# Pairing strands with a mycobacterial barrel domain

How does a small protein grip a site made largely of β-strands? Backbone hydrogen bonds are open to almost any sequence, so the side chains must supply the specificity, fitting among greasy, polar and charged neighbours without disturbing the pairing.

Our target is an allene oxide cyclase barrel-like domain-containing protein from Mycolicibacterium phocaicum: MSTTPGRPAWTSGLPGPGDQFIFSGDVFDRQGGTKLGRTAGQCTTLSGNATSGDVSCTETFILDGGQISVQTLADRAAVFSKGETVPMSIVGGSGKYSKARGDGTVQVPPEVPNQTDANFVLNVLTN

Our starting point is an 88-residue minibinder: PFLNIEIKVVGDGVFFLPDGRVILILTDREIFYDDDGNVVLTLVVSRITVYDPDDDEYYYYRVRRYFDEDGNLLDRIEEEVDEDDFDE

Computed backbone of the complex, before any changes:
């Protein structure tokens, strides 16, 4: 049990395969900005041990006019503990993002630990 | 065409932990404007429920985050609360 009961101890000791995080949210162009759409996804720990591990994440953004889907496989600590910016792939889209490809990055802000916030940069090639 | 899209996500989540704990996070956002309609402050409130199967107990937390017009974090206030007090 954490000795600091005022915060959730959800990421401490994420030790191995099968751990899961399911999330959804609103999408904005900046903090305090206009809502652009919504999103949902999941992360699952696929490998590793107490000192290392890989997390697989998928997420789809529902934006005006279409969808963009992304995925990544990343070091678990880099994403959830260290707040590092990690690469991700754009794997498809729909509507005005039909045939979407490209790359991007995701960062879980380090100043907001144990939260569902995330920052994405997507470089999208479309039709 | 090539597009660069920057996205900030604020939202909800459920964590399933190996020891059986479940953590639910629900988040709401409120924007405050000046007399000319410009954003001056954004408040993001996260309401966090933790089920701990070792105790068979629920714990509740509320996190308020305040952001300036440029999206910089000004203050973060985390409190343990009772369920009935989430909206206070």
């Amino acid at each position: 049990m954490s000795t600091t009961p005022g915060r959730p101890a959800w990421t401490s000791g994420l030790p191995g395969p099968g751990d899961q995080f399911i999330f959804s949210g609103d999408v904005f162009d900046r903090q305090g900005g206009t809502k652009l759409g919504r999103t949902a996804g999941q992360c699952t720990t696929l490998s590793g041990n107490a000192t290392s591990g890989d997390v697989s994440c998928t997420e789809t953004f529902i934006l005006d006019g279409g969808q963009i889907s992304v995925q990544t496989l990343a070091d678990r600590a880099a994403v959830f503990s260290k707040g590092e910016t990690v690469p991700m792939s754009i794997v498809g889209g729909s509507g005005k993002y039909s045939k979407a490809r490209g790359d991007g990055t995701v960062q879980v802000p380090p100043e907001v630990p144990n939260q569902t916030d995330a920052n994405f940069v997507l470089n999208v090639l479309t039709n | 065409p090539f597009l660069n899209i920057e996205i900030k996500v604020v939202g909800d989540g459920v964590f399933f932990l190996p020891d059986g704990r479940v953590i639910l996070i629900l988040t709401d956002r409120e924007i405050f404007y000046d007399d000319d309609g410009n954003v001056v402050l954004t408040l993001v409130v996260s309401r966090i429920t933790v089920y701990d199967p070792d105790d068979d107990e629920y714990y509740y937390y509320r996190v308020r985050r305040y952001f300036d017009e440029d999206g910089n974090l000004l203050d973060r206030i985390e409190e343990e609360v009772d369920e009935d007090d989430f909206d206070e």

Every structure and outcome here is a model's prediction, and experiments might disagree. Each round mutates the binder and compares it with the baseline, the best design so far.

## Along the binder's first strand

Would you rate L17->F/R29->I positive, negative or null for predicted affinity? Positive, most likely, and both mutations enter the baseline. In the first strand, L17 only grazes the target's L14, while the larger phenylalanine lies against target G13, L14 and P15. In the second, I29 keeps arginine's contact with target F28 but gives up its hydrogen bond to the G33 backbone. Added nonpolar contact may outweigh that loss.

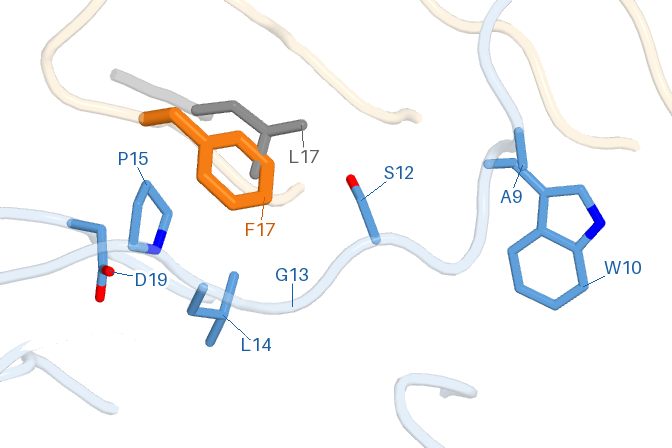
L17->F near target G13, L14 and P15, with the old side chain gray, the new one orange and target residues blue. Throughout, dashed lines are the polar contacts of just the one model drawn; some don't hold up in repeat predictions, and the text doesn't count them.

Does K8->H/V9->A/F67->Y help or hurt predicted binding? It helps, and all three stay. H8 trades lysine's salt bridge with target D117 for hydrogen bonds to target Q31, D117 and N119, a polar cluster suited to a ring that can both donate and accept. A9 loses valine's contacts with target T39 and F120 but stays paired with A118. Y67, in the fourth strand, touches target Q31 as before. The credit cannot be divided.

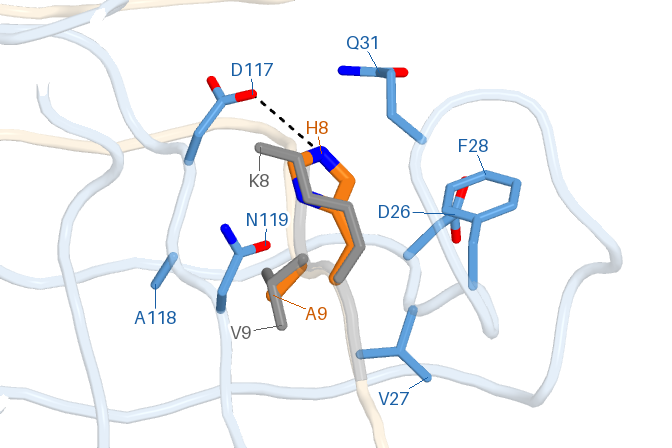
K8->H and V9->A among target F28, Q31, D117, A118 and N119.

What affinity change is expected from G11->V/F17->V/I29->R? None to speak of, so the baseline stands. Valine fills out position 11 against target F21, F23, S24, G25 and T116. Meanwhile V17 loses the contacts with target G13 and P15, and R29 regains its bond to G33. Gains and losses may be cancelling.

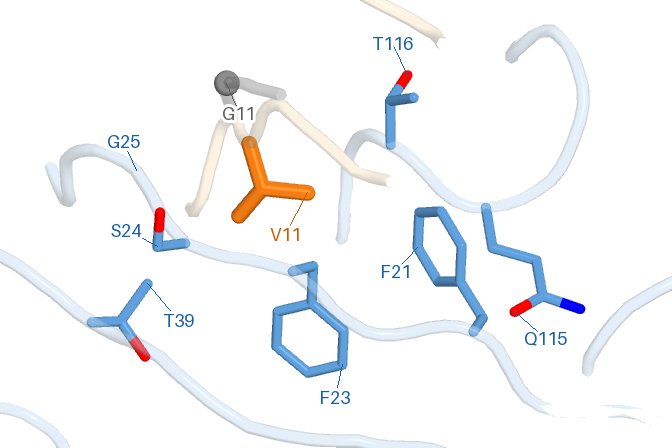
G11->V beside target F21, F23, S24, G25 and T116.

Is V14->R/Y67->N a predicted upgrade? No, a steep downgrade. R14 keeps its backbone pairing with target I22 but loses valine's side-chain contact there. N67 still touches target Q31, while the binder's H8 loses its hydrogen bonds to Q31 and D117. A strand-friendly branched residue and an aromatic ring vanish together, and either could matter.

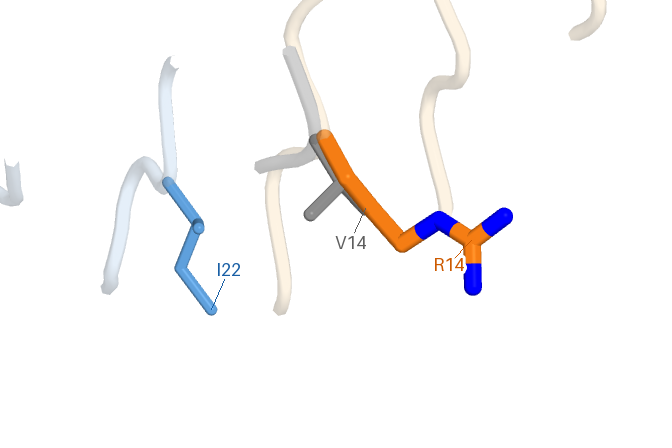
V14->R next to target I22.

What is your verdict on A9->N/D12->I for predicted binding: a help, a hindrance or neither? A major hindrance. N9 reaches target T39 and hydrogen-bonds to E59, but the backbone pairing with A118 disappears, as does the bond from binder G11 to target T116. I12 pairs with target S24 just as aspartate does. The new polar contact plausibly comes at the cost of seating the strand.

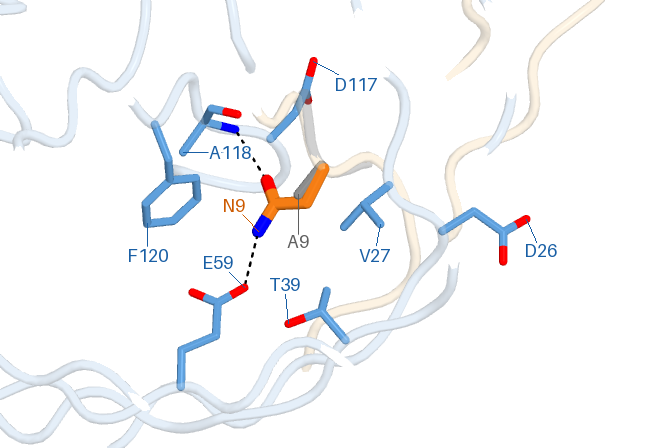
A9->N among target T39, E59, A118 and F120.

If the baseline acquires P1->M/G11->V, which way does predicted binding move? Upward, most likely, and both mutations are kept. Proline barely reaches the target, whereas M1 pairs its backbone with target T126 and rests against it. V11 fits against target F23, S24, G25 and T116, pairing with the last. Valine favors strands more than glycine does, which may help, though its earlier appearance in other company brought no net gain.

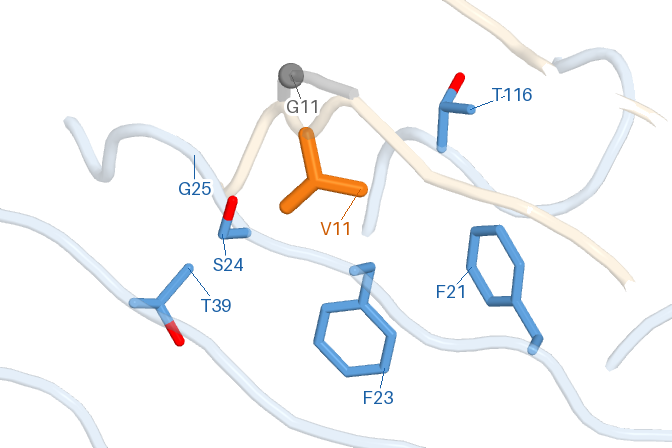
G11->V with target F23, S24, G25 and T116.

Is F15->L/P18->N/E78->Q positive, negative or null for predicted affinity? Null, most likely, and we keep the baseline. L15 still touches target F21 and N114, though not Q115. In the following loop, N18 adds hydrogen bonds at target P17 and D19, and in the fifth strand Q78 meets target W10 as glutamate does. Extra hydrogen bonds evidently need not improve a design.

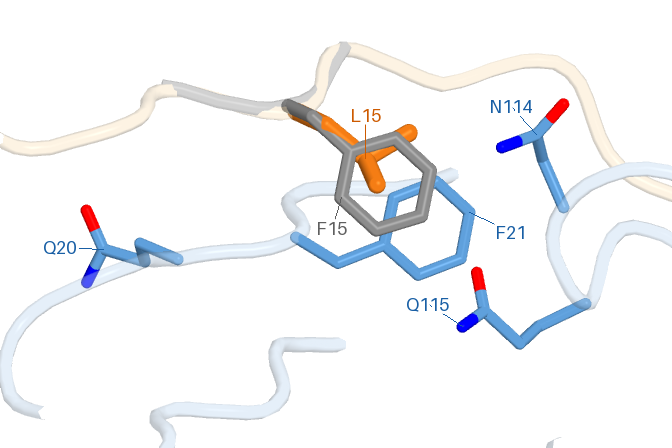
F15->L near target F21, N114 and Q115.

Does F2->M/D12->Y/F15->L help or hurt in the model? It hurts badly. Yet M2 gains contact with target N123, V124 and L125, and Y12 lies on target S24 and G25, hydrogen-bonding to the serine. L15 keeps target F21 and picks up L14 but loses N114 and Q115, and binder Y67 stops resting on target E111. Since L15 is tolerated in the previous round, suspicion leans toward its companions, but the contacts do not explain so large a drop.

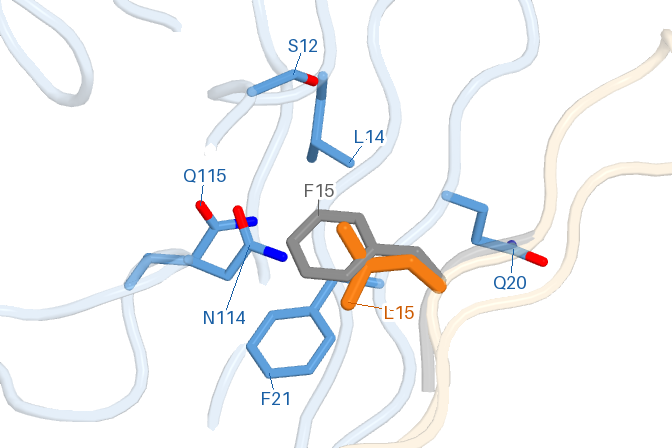
F15->L among target L14, F21, N114 and Q115.

## The fourth strand and the target's E111 to D117 stretch

What is the expected affinity change for R21->N/R65->Y? A decrease. Position 21, in the second strand, hardly meets the target with either side chain. R65, however, stretches along target E111, V112 and P113 and forms a salt bridge with D117, while tyrosine keeps only V112. Losing a long cation beside this acidic patch is the likelier cause.

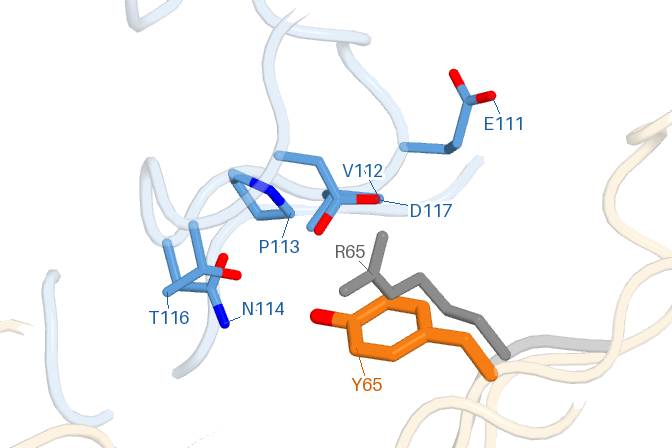
R65->Y beside target E111, V112, P113 and D117.

Is V63->L/R65->K an upgrade in the model? No, a downgrade. Lysine preserves the salt bridge to target D117 and the V112 contact but loses E111 and P113. L63 also loses target P113, while retaining W10. Charge alone seems insufficient, and the broad reach of arginine may count too, although the mutation at 63 clouds that reading.

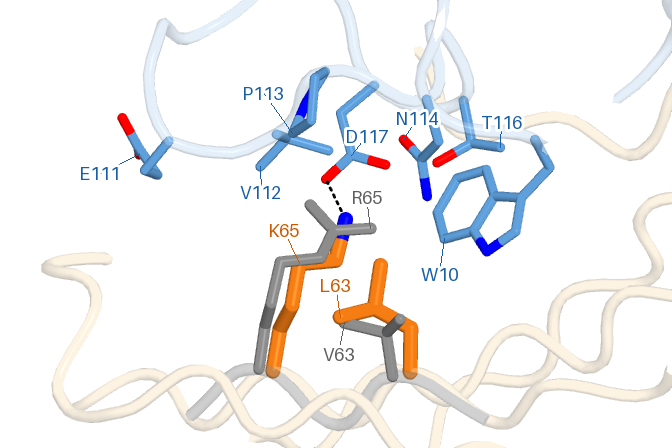
R65->K and V63->L near target W10, E111, P113 and D117.

Would you call L3->D/E6->Y/Y67->H a help, a hindrance or neither for predicted binding? A hindrance. Y6 gains contact with target V121, but D3 puts a charge where leucine lies against target Y97, and that contact goes. H67 hydrogen-bonds to target Q31 yet loses E111, which the baseline's tyrosine both touches and hydrogen-bonds. Those losses may outweigh the gains.

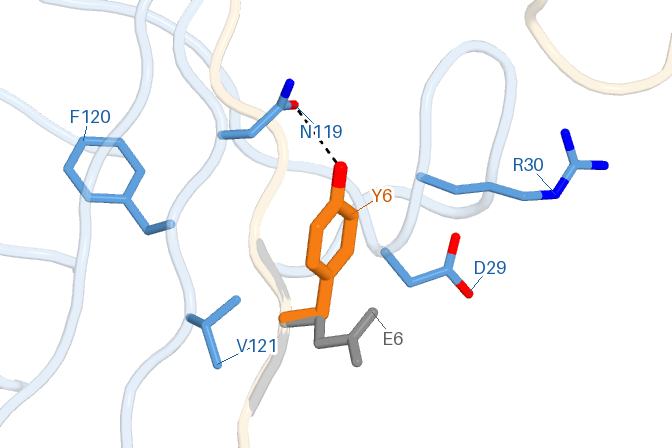
E6->Y near target N119, F120 and V121.

## Around the target's F28 and Q31

Suppose the baseline takes on H8->E/R21->N: where does predicted binding go? Sharply downward, most likely, and the model cannot place the binder with confidence. In the baseline, H8 touches target F28, R30 and Q31 and hydrogen-bonds to Q31 and N119. Glutamate would replace that ring with a negative charge near target D26 and D117. Since R21 has so little contact, position 8 is the stronger suspect, though we have no reliable new contacts to inspect.

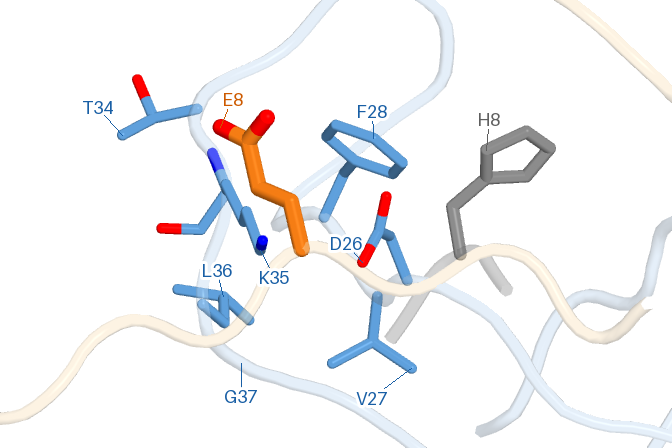
H8->E, laid onto the earlier design's pose, near target D26, V27, F28 and L36.

How would you rate V10->G/Y67->F for predicted affinity? Strongly negative, most likely. G10 still pairs with target D26 but has no side chain to lay on F28 and D117, and it may loosen the strand. F67, lacking tyrosine's hydroxyl, loses the hydrogen bond to target E111 and only brushes E111 and Q31. Both mutations remove contacts, so neither takes the blame alone.

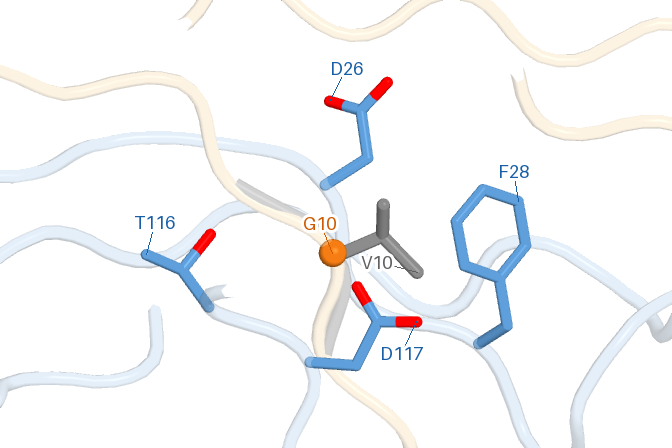
V10->G beside target D26, F28 and D117.

Does H8->F/V10->N/I23->P help or hurt the modelled binding? It hurts greatly, and no trustworthy complex emerges. Phenylalanine cannot make histidine's side-chain hydrogen bonds, and asparagine puts a polar group where valine meets target F28. Proline replaces an isoleucine that touches target W10 and removes a backbone donor from the second strand, possibly damaging the binder's own fold. Any of these could contribute.

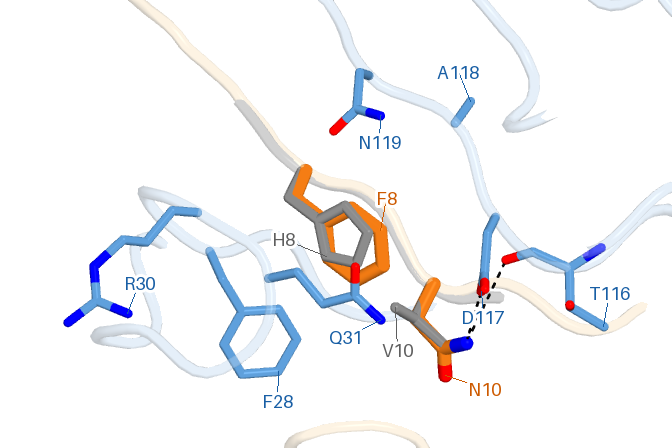
H8->F and V10->N near target F28, Q31, D117 and N119.

## The target's W10 and the paired strands

What affinity change should we expect from E69->M/E78->D? None to speak of, and neither mutation is kept. In a binder loop, M69 loses the backbone hydrogen bond to target R30, while the shorter D78 still reaches target W10. These outlying positions appear forgiving.

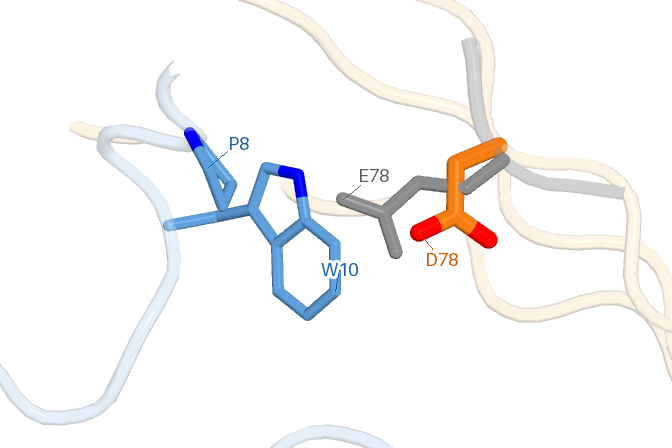
E78->D near target P8 and W10.

Is I48->L/Y61->N predicted to be an upgrade? No, more of a sidegrade, so the baseline holds. Both positions, in the third and fourth strands, still touch target W10. Binder V63 and E78 lose that tryptophan while binder E80 gains it, suggesting that it accepts several arrangements of neighbours.

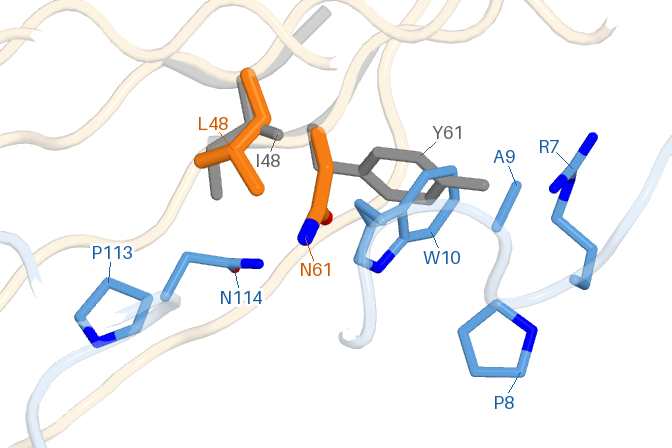
Y61->N and I48->L around target W10 and P113.

And your verdict on A9->W/E78->F: help, hindrance or neither? A severe hindrance, the model says. W9 touches target F23, V27, T39, E59, A118 and F120, but loses alanine's backbone pairing with A118. F78 leaves target W10 for P5 and G6. As with asparagine at position 9, new side-chain contacts accompany broken pairing, so crowding there is a plausible cause.

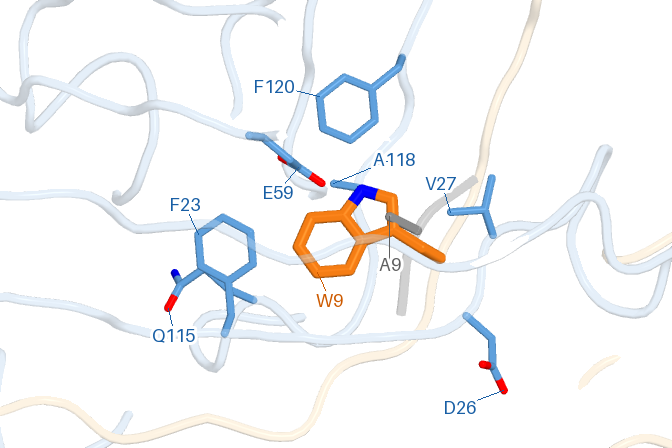
A9->W among target F23, V27, E59, A118 and F120.

With L3->I/D12->A added to the baseline, which way would predicted binding move? Downward, most likely. I3 still pairs with target V124, but its side chain touches T126 instead of Y97. A12 retains the pairing with target S24. Leucine's shape may fit Y97 better, while any cost of losing the aspartate is invisible in its contacts.

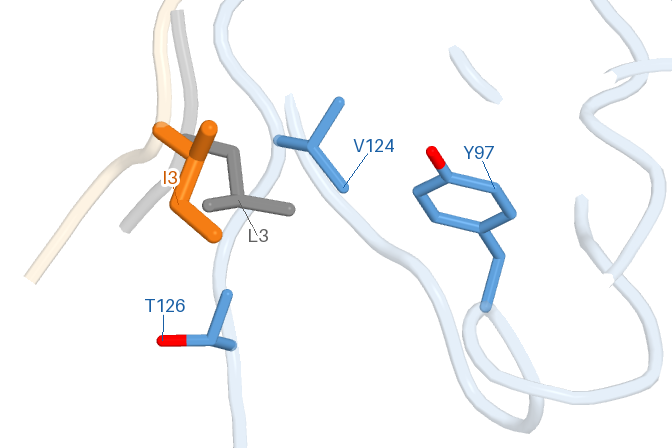
L3->I near target Y97, V124 and T126.

## What the target wants

The best design carries P1->M/K8->H/V9->A/G11->V/L17->F/R29->I/F67->Y and is predicted to bind far better than the start, with a confidently modelled interface.

Its sequence is: MFLNIEIHAVVDGVFFFPDGRVILILTDIEIFYDDDGNVVLTLVVSRITVYDPDDDEYYYYRVRRYYDEDGNLLDRIEEEVDEDDFDE

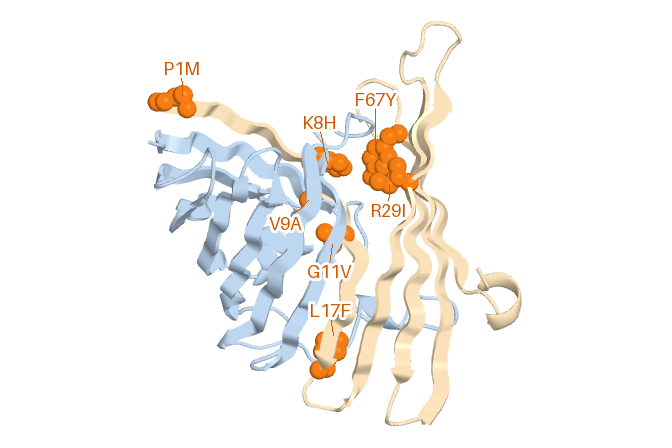
The final complex, with the target pale blue, the binder pale orange and side chains that differ from the start as orange spheres.

What should we take away, remembering that every mutation is tested in company? The predictions favor a long first strand paired with the target's Q20 to F28 on one side and T116 to T126 on the other. They favor nonpolar side chains along it: leucine at binder position 3 and isoleucine at 5 against target Y97, isoleucine at 7 against V27, F61 and F120, and valines at 10, 11 and 14. Position 8 suits histidine, which can hydrogen-bond to target Q31 and N119, and position 9 suits a small residue that preserves pairing with A118.

On the fourth strand, the predictions favor arginine at 65 for target D117 and the adjoining loop, and tyrosine at 67 for Q31 and E111. Binder positions 18, 48, 61 and 69 look more permissive, and 78 accepts glutamine or aspartate.

They disfavor designs with glutamate or phenylalanine at 8, asparagine or tryptophan at 9, or glycine or asparagine at 10. Every design that replaces the binder's D12 also fares worse, for reasons its contacts leave open. Above all, they warn against buying side-chain contacts at the price of backbone pairing.